Point mutations in a minibinder against a bacterial monooxygenase

The target was a bacterial monooxygenase: MTTERVFMTDAVEYDAVGPIMRSGDIADAVIDAVAEDNPGRDVYVTDRGDYLHIHTLMDCRLTRASLERNLGRSYDLSMLEIEMPSFAGRMQTSDKEYRWYLKS

The starting binder, which served as the first template, was: SSLSKEERREYVFEMVDESLINMKLNLRDYLEEKARGEVDEETEEMFRRAALIVKEGAIRLLRENGLEERIEEVENNMRWILQ

Predicted starting complex, target first:
Amino acid sequence: MTTERVFMTDAVEYDAVGPIMRSGDIADAVIDAVAEDNPGRDVYVTDRGDYLHIHTLMDCRLTRASLERNLGRSYDLSMLEIEMPSFAGRMQTSDKEYRWYLKS
Amino acid sequence: SSLSKEERREYVFEMVDESLINMKLNLRDYLEEKARGEVDEETEEMFRRAALIVKEGAIRLLRENGLEERIEEVENNMRWILQ
Repeated sequence: MTTERVFMTDAVEYDAVGPIMRSGDIADAVIDAVAEDNPGRDVYVTDRGDYLHIHTLMDCRLTRASLERNLGRSYDLSMLEIEMPSFAGRMQTSDKEYRWYLKS
Repeated sequence: SSLSKEERREYVFEMVDESLINMKLNLRDYLEEKARGEVDEETEEMFRRAALIVKEGAIRLLRENGLEERIEEVENNMRWILQ
């Protein structure tokens, strides 16, 4: 099942969760990785020039495996913090994945 | 797309505001979990790590956009949250 990417020009909705990334190759790979890691969920990308908002509704997962596959190289997820100045939702981190979600 | 200097200022402040509000909500959730005895050492470490990411990310956003007037506010909010 393939997650569809939806370009979003409106303000970020309250239910949207996920990273806000510096524009660049890491952020581009994160978009693709999030699409792969969140099957059945639309991926909203808001391009603000130097920053991209990369969100799904309610629950957004990003795995190291998918990110490395889309980057074409090894990437320690702890280095994501340099490229991610902000995020929406509650964040869980590990060496294998980051997850943003709404707790209810 | 290009933003005016004022539009960029407003956008960066919105991101910082949303980050601080988000961490205050995460603190509330964390304290409720702790009161229910649901916080182990790993959960506490993940909360502290998320808070540090928000602090450093917000300060970085402000510095790189020349908006240093709010850095003290971020440091004060995060000091409170991390206590």

All structures and binding effects described here came from computation, not from measurement.

With E64I, the binder was predicted to end up binding far worse. Glu64, on its second helix, had formed a salt bridge with target Arg22 and a hydrogen bond with target Tyr51. Isoleucine can make neither, which probably explained the loss, although the mutant could not be placed reliably on the target. Glu64 was kept.

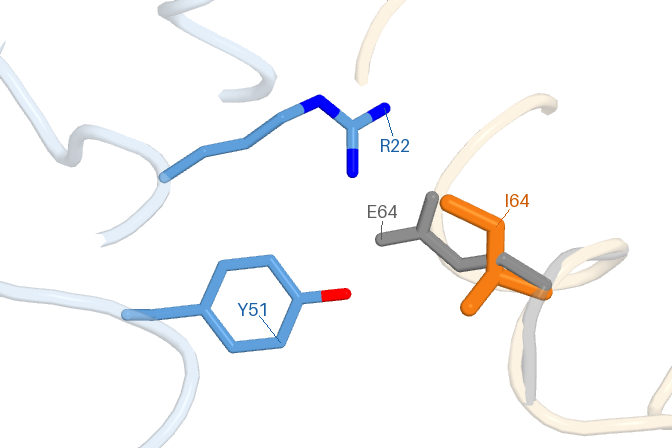
E64I overlaid on the template's pose, with the old side chain in gray, the new one in orange and target Arg22 and Tyr51 in blue. In every panel, a dashed line is a polar contact in that particular model; the discussion ignores those that don't recur across predictions.

The E18D mutant registered a rise in predicted affinity and became the template. The mutation shortened a first-helix side chain while preserving its charge. Neither glutamate nor aspartate made a lasting contact with the target, so the contacts did not explain the gain.

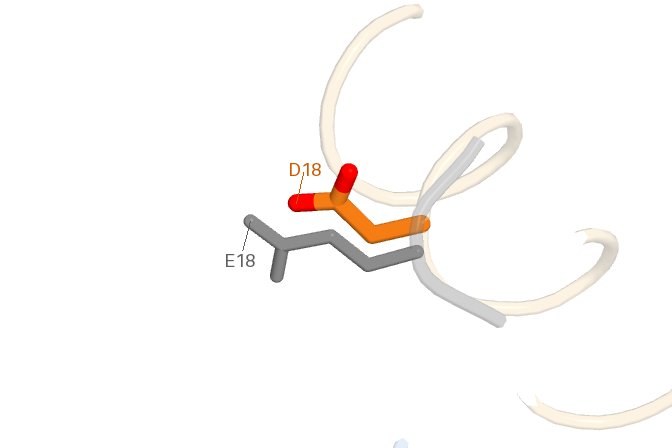
E18D, with no target residue near enough to be shown.

Given M46Q, the model expected improved binding, and this mutation was also carried forward. Met46, on the binder's second helix, had rested against target Gln92, whereas glutamine formed hydrogen bonds with both the backbone and the side chain of target Thr93. An amide apparently suited the polar groups of this strand better than a thioether did, even though binder Asn65 lost its hydrogen bond to target Tyr51.

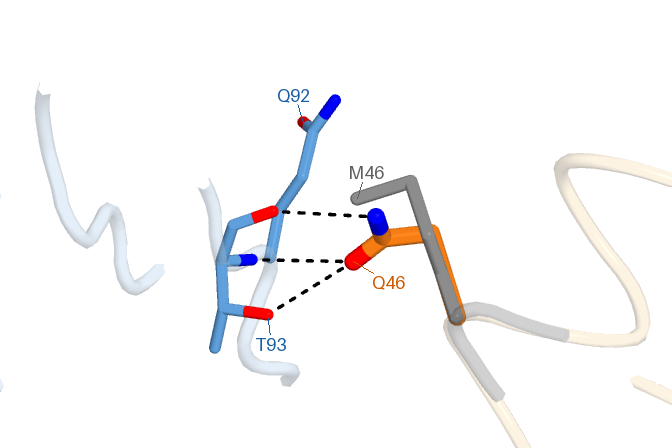
M46Q beside target Gln92 and Thr93.

As for S1R, modelled binding ended up about as before, and the template stood. The binder's terminal serine had only grazed target Gly49 and Asp50, and arginine grazed Gly49 alone. The new positive charge formed no salt bridge with Asp50, perhaps because a chain end is mobile.

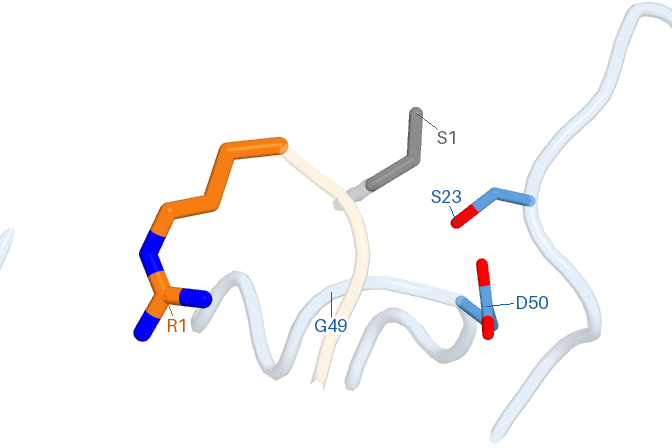
S1R near target Ser23, Gly49 and Asp50.

For the A50G mutant, predicted affinity was flat, so alanine stayed. Its methyl group, on the second helix, had lain against target Met91, while glycine only brushed Met91 and Phe87. New packing by binder Asn22 and Gln46 may have offset this and other lost contacts.

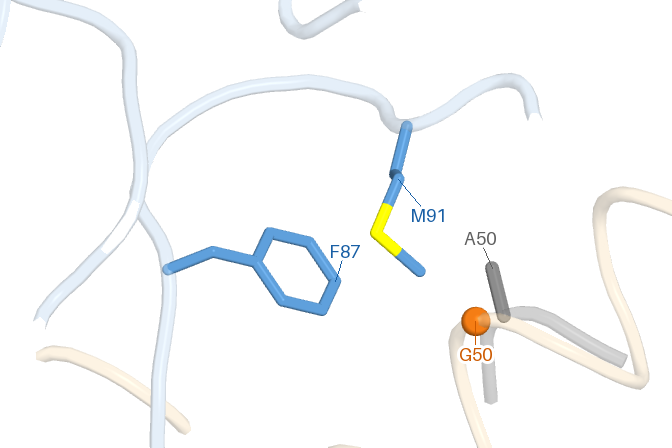
A50G with target Phe87 and Met91.

Given L61I, the expected binding was essentially unaltered, and leucine was retained. Both isomers sat against target Tyr51 and Pro85, suggesting that this hydrophobic patch was indifferent to where the second-helix side chain branched.

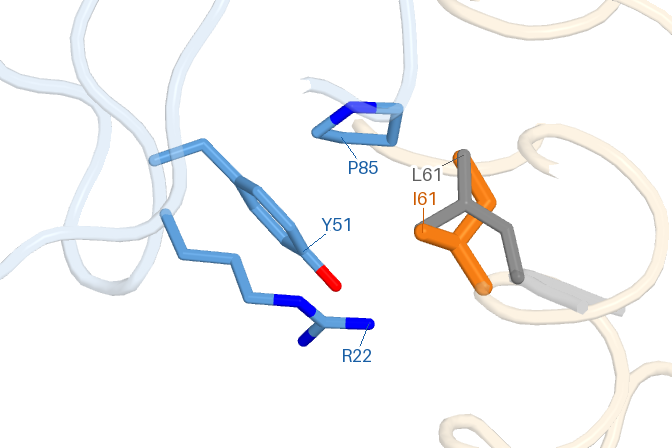
L61I among target Arg22, Tyr51 and Pro85.

With N26L, the binder came out worse in predicted binding, and the mutation was dropped. Asn26, on the first helix, had made a hydrogen bond to the backbone of target Gly89 and leaned on Arg90. Leucine kept the Arg90 contact and reached target Phe87, but could not supply the hydrogen bond. The added hydrophobic contact seemed a poor exchange for a polar one.

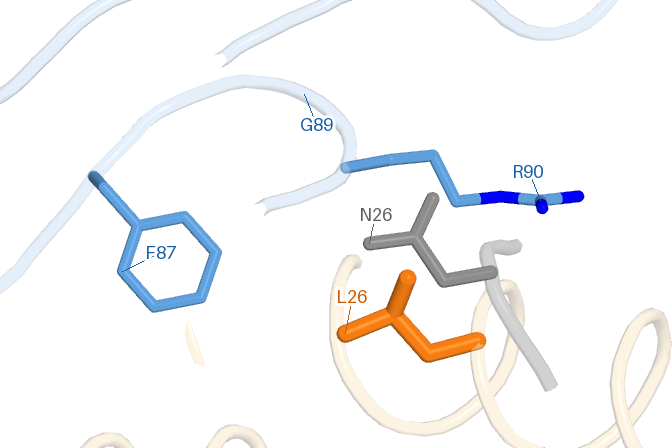
N26L beside target Phe87, Gly89 and Arg90.

The S19T mutant showed no real change in computed affinity and was not adopted. In the template, first-helix Ser19 lay at the edge of contact with target Ser86, and threonine formed a hydrogen bond to it. Such a bond may gain little when both hydroxyls could otherwise bond to water.

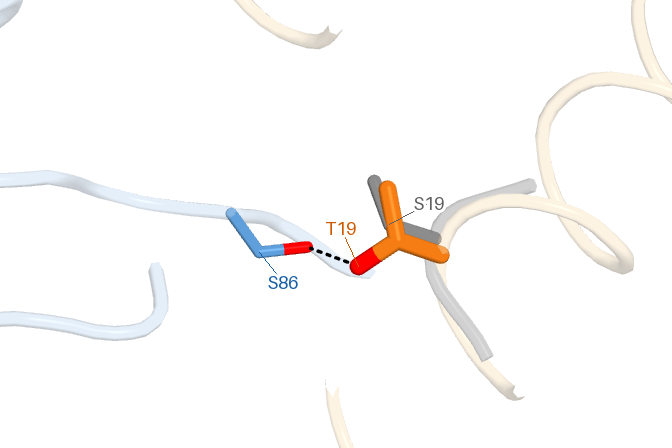
S19T opposite target Ser86.

Given M15A, the model anticipated much the same binding, and methionine remained. From the first helix, Met15 had touched target Ile20, Tyr51 and Ser86, none of which alanine held on to. Binder Arg60, Glu64 and Asn65 gained hydrogen bonds to the target, so either these compensated or the methionine's packing had been worth little.

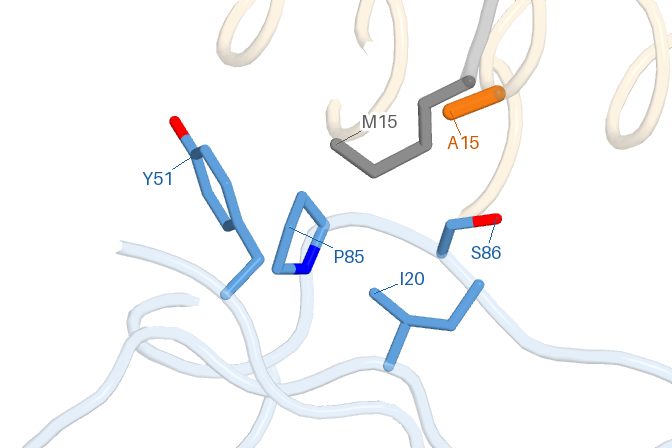
M15A with target Ile20, Tyr51, Pro85 and Ser86.

As for E33L, the binder was computed to bind worse, and glutamate was kept. Glu33, on the first helix, had formed a salt bridge with target Arg90 and lain alongside Lys103, whereas leucine engaged neither. This basic patch appeared to favor an acid at position 33, and a new salt bridge from binder Asp29 to target Arg90 did not rescue the mutant.

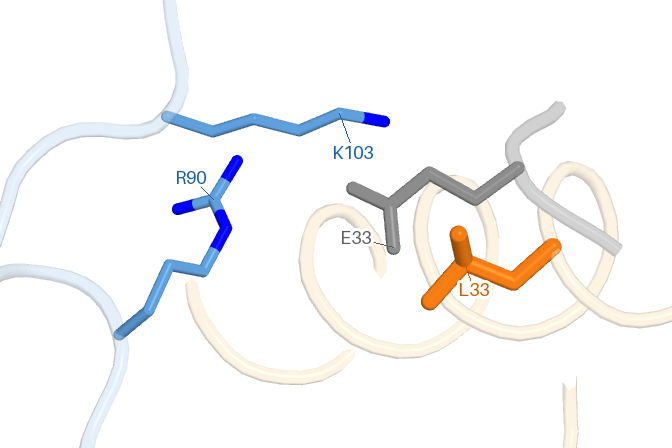
E33L near target Arg90 and Lys103.

Predicted affinity went up for the D29Q mutant, which became the template. Binder Asp29, one turn from Glu33, had rested against target Lys103, while the neutral glutamine made only glancing contact with Arg90 and Lys103. These local contacts did not account for the gain. It may have arisen elsewhere, as binder Gln46 and Arg49 settled against target Gln92 and Thr93, and binder Glu64 regained its hydrogen bond to target Tyr51.

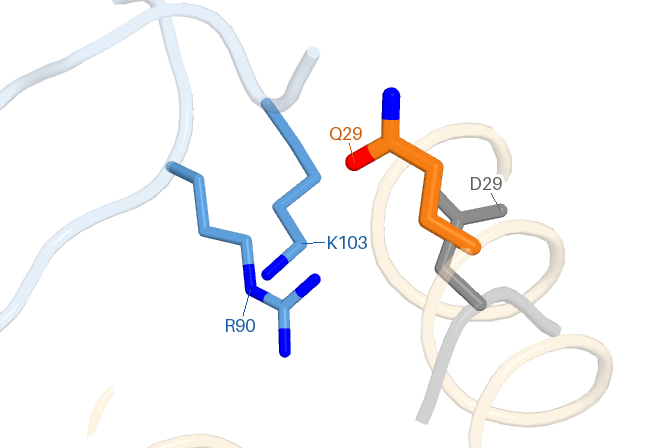
D29Q near target Arg90 and Lys103.

Given V12I, binding was expected to stay about level, and the template was unchanged. Val12, on the first helix, had no persistent partner, and the larger isoleucine reached target Tyr51. The extra contact was presumably too small to matter.

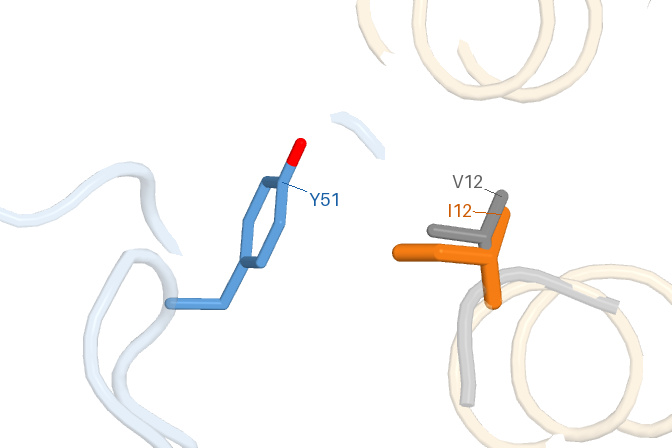
V12I beside target Tyr51.

With N22R, the binder ended up with weaker predicted binding, so asparagine stayed. Asn22, on the first helix, had fitted against target Gly89 and formed hydrogen bonds to the backbone of Phe87 and Gly89. Arginine merely lay against target Ala88, and binder Asn26 also lost its bond to Gly89. The long side chain seemed unable to reproduce the amide's close fit to the backbone.

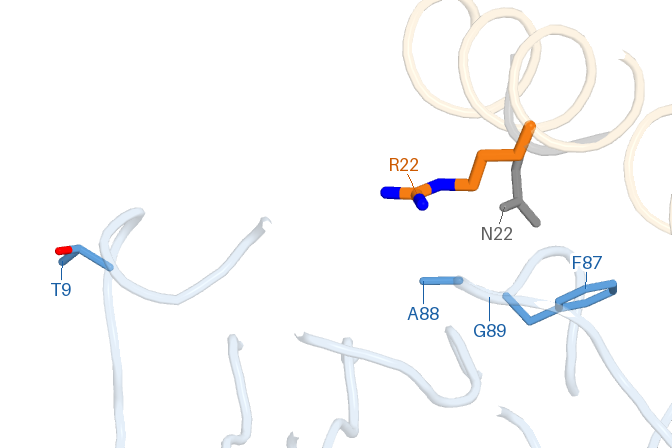
N22R with target Thr9, Phe87, Ala88 and Gly89.

Computed affinity was down for the N22E mutant, which was set aside. Glutamate touched target Ala88 and Gly89 and kept a backbone hydrogen bond to Gly89, but lacked the one to Phe87. Since both charges fared poorly, the position probably favored a short, neutral amide that can both donate and accept hydrogen bonds.

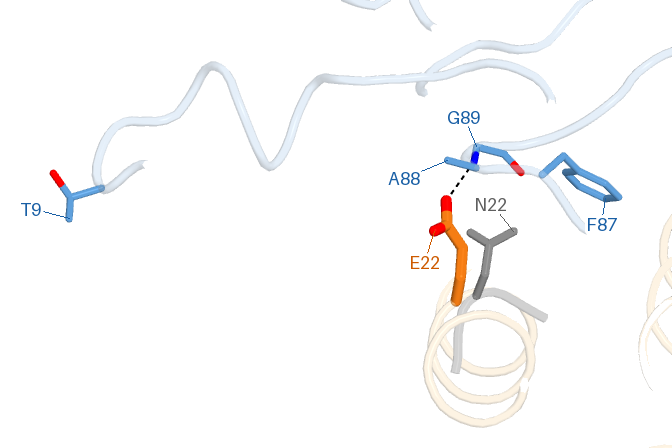
N22E with target Thr9, Phe87, Ala88 and Gly89.

Given Y30D, the model expected little difference in binding, and tyrosine was retained. Both side chains only skimmed target Arg90 from the first helix, and aspartate formed no salt bridge. Simply placing an acid near the basic patch was apparently not enough.

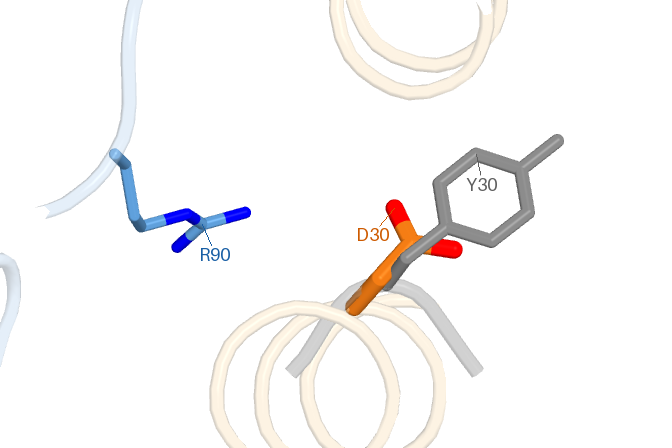
Y30D near target Arg90.

As for L61M, the binder was predicted to bind about as well as before, and leucine stayed. The flexible methionine met target Tyr51 and Pro85 just as leucine and isoleucine had, consistent with a site that accepted various hydrophobic side chains of this size.

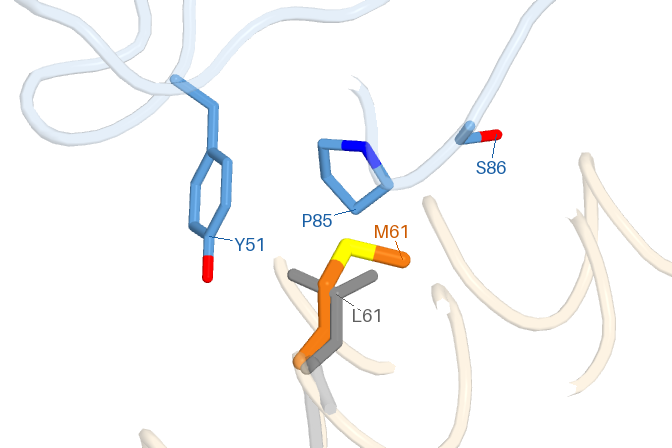
L61M among target Tyr51, Pro85 and Ser86.

The A58L mutant registered higher predicted affinity and became the template. Ala58, on the second helix, had made marginal contact with target Pro85, and leucine lightly touched both Pro85 and Ser86. The larger side chain may have filled spare room there, although such faint contacts left the cause uncertain.

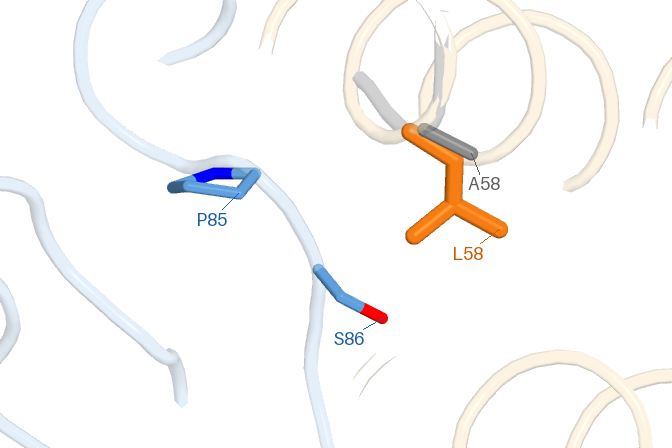
A58L beside target Pro85 and Ser86.

The best design combined E18D, D29Q, M46Q and A58L, and was predicted to bind far better than the starting binder, with a confidently modelled interface. Its sequence was: SSLSKEERREYVFEMVDDSLINMKLNLRQYLEEKARGEVDEETEEQFRRAALIVKEGLIRLLRENGLEERIEEVENNMRWILQ

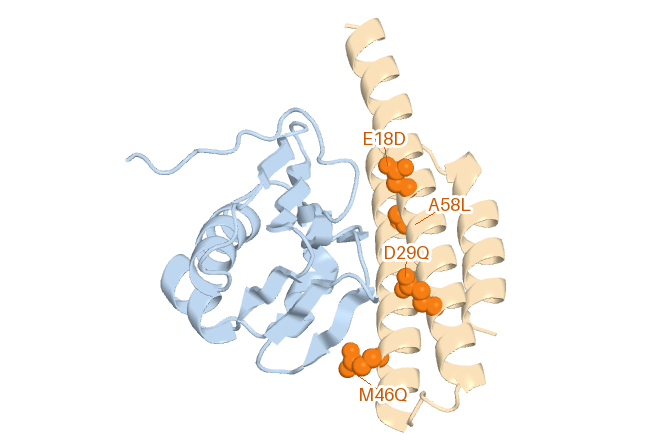
The final complex, with the target in pale blue, the binder in pale orange and the side chains that differ from the start as orange spheres.

Overall, the predictions favored acidic residues at binder positions 64 and 33, the first facing target Arg22 and Tyr51 and the second facing target Arg90 and Lys103. They also favored amides along the target's backbone: asparagines at binder positions 22 and 26 near target Gly89, and glutamine at 46 beside target Thr93. Aspartate at binder position 18, glutamine at 29 and leucine at 58 were preferred for less evident reasons.

Hydrophobic contacts appeared more forgiving. Binder position 61 accepted leucine, isoleucine or methionine, and positions 15 and 50 each tolerated a smaller residue. Binder Met23, Ile53 and Val54 covered target Phe87 and Met91 in the final model but were never varied. The changes to avoid, according to the predictions, were aliphatic side chains in place of binder Asn26, Glu33 or Glu64, and a longer, charged side chain in place of Asn22.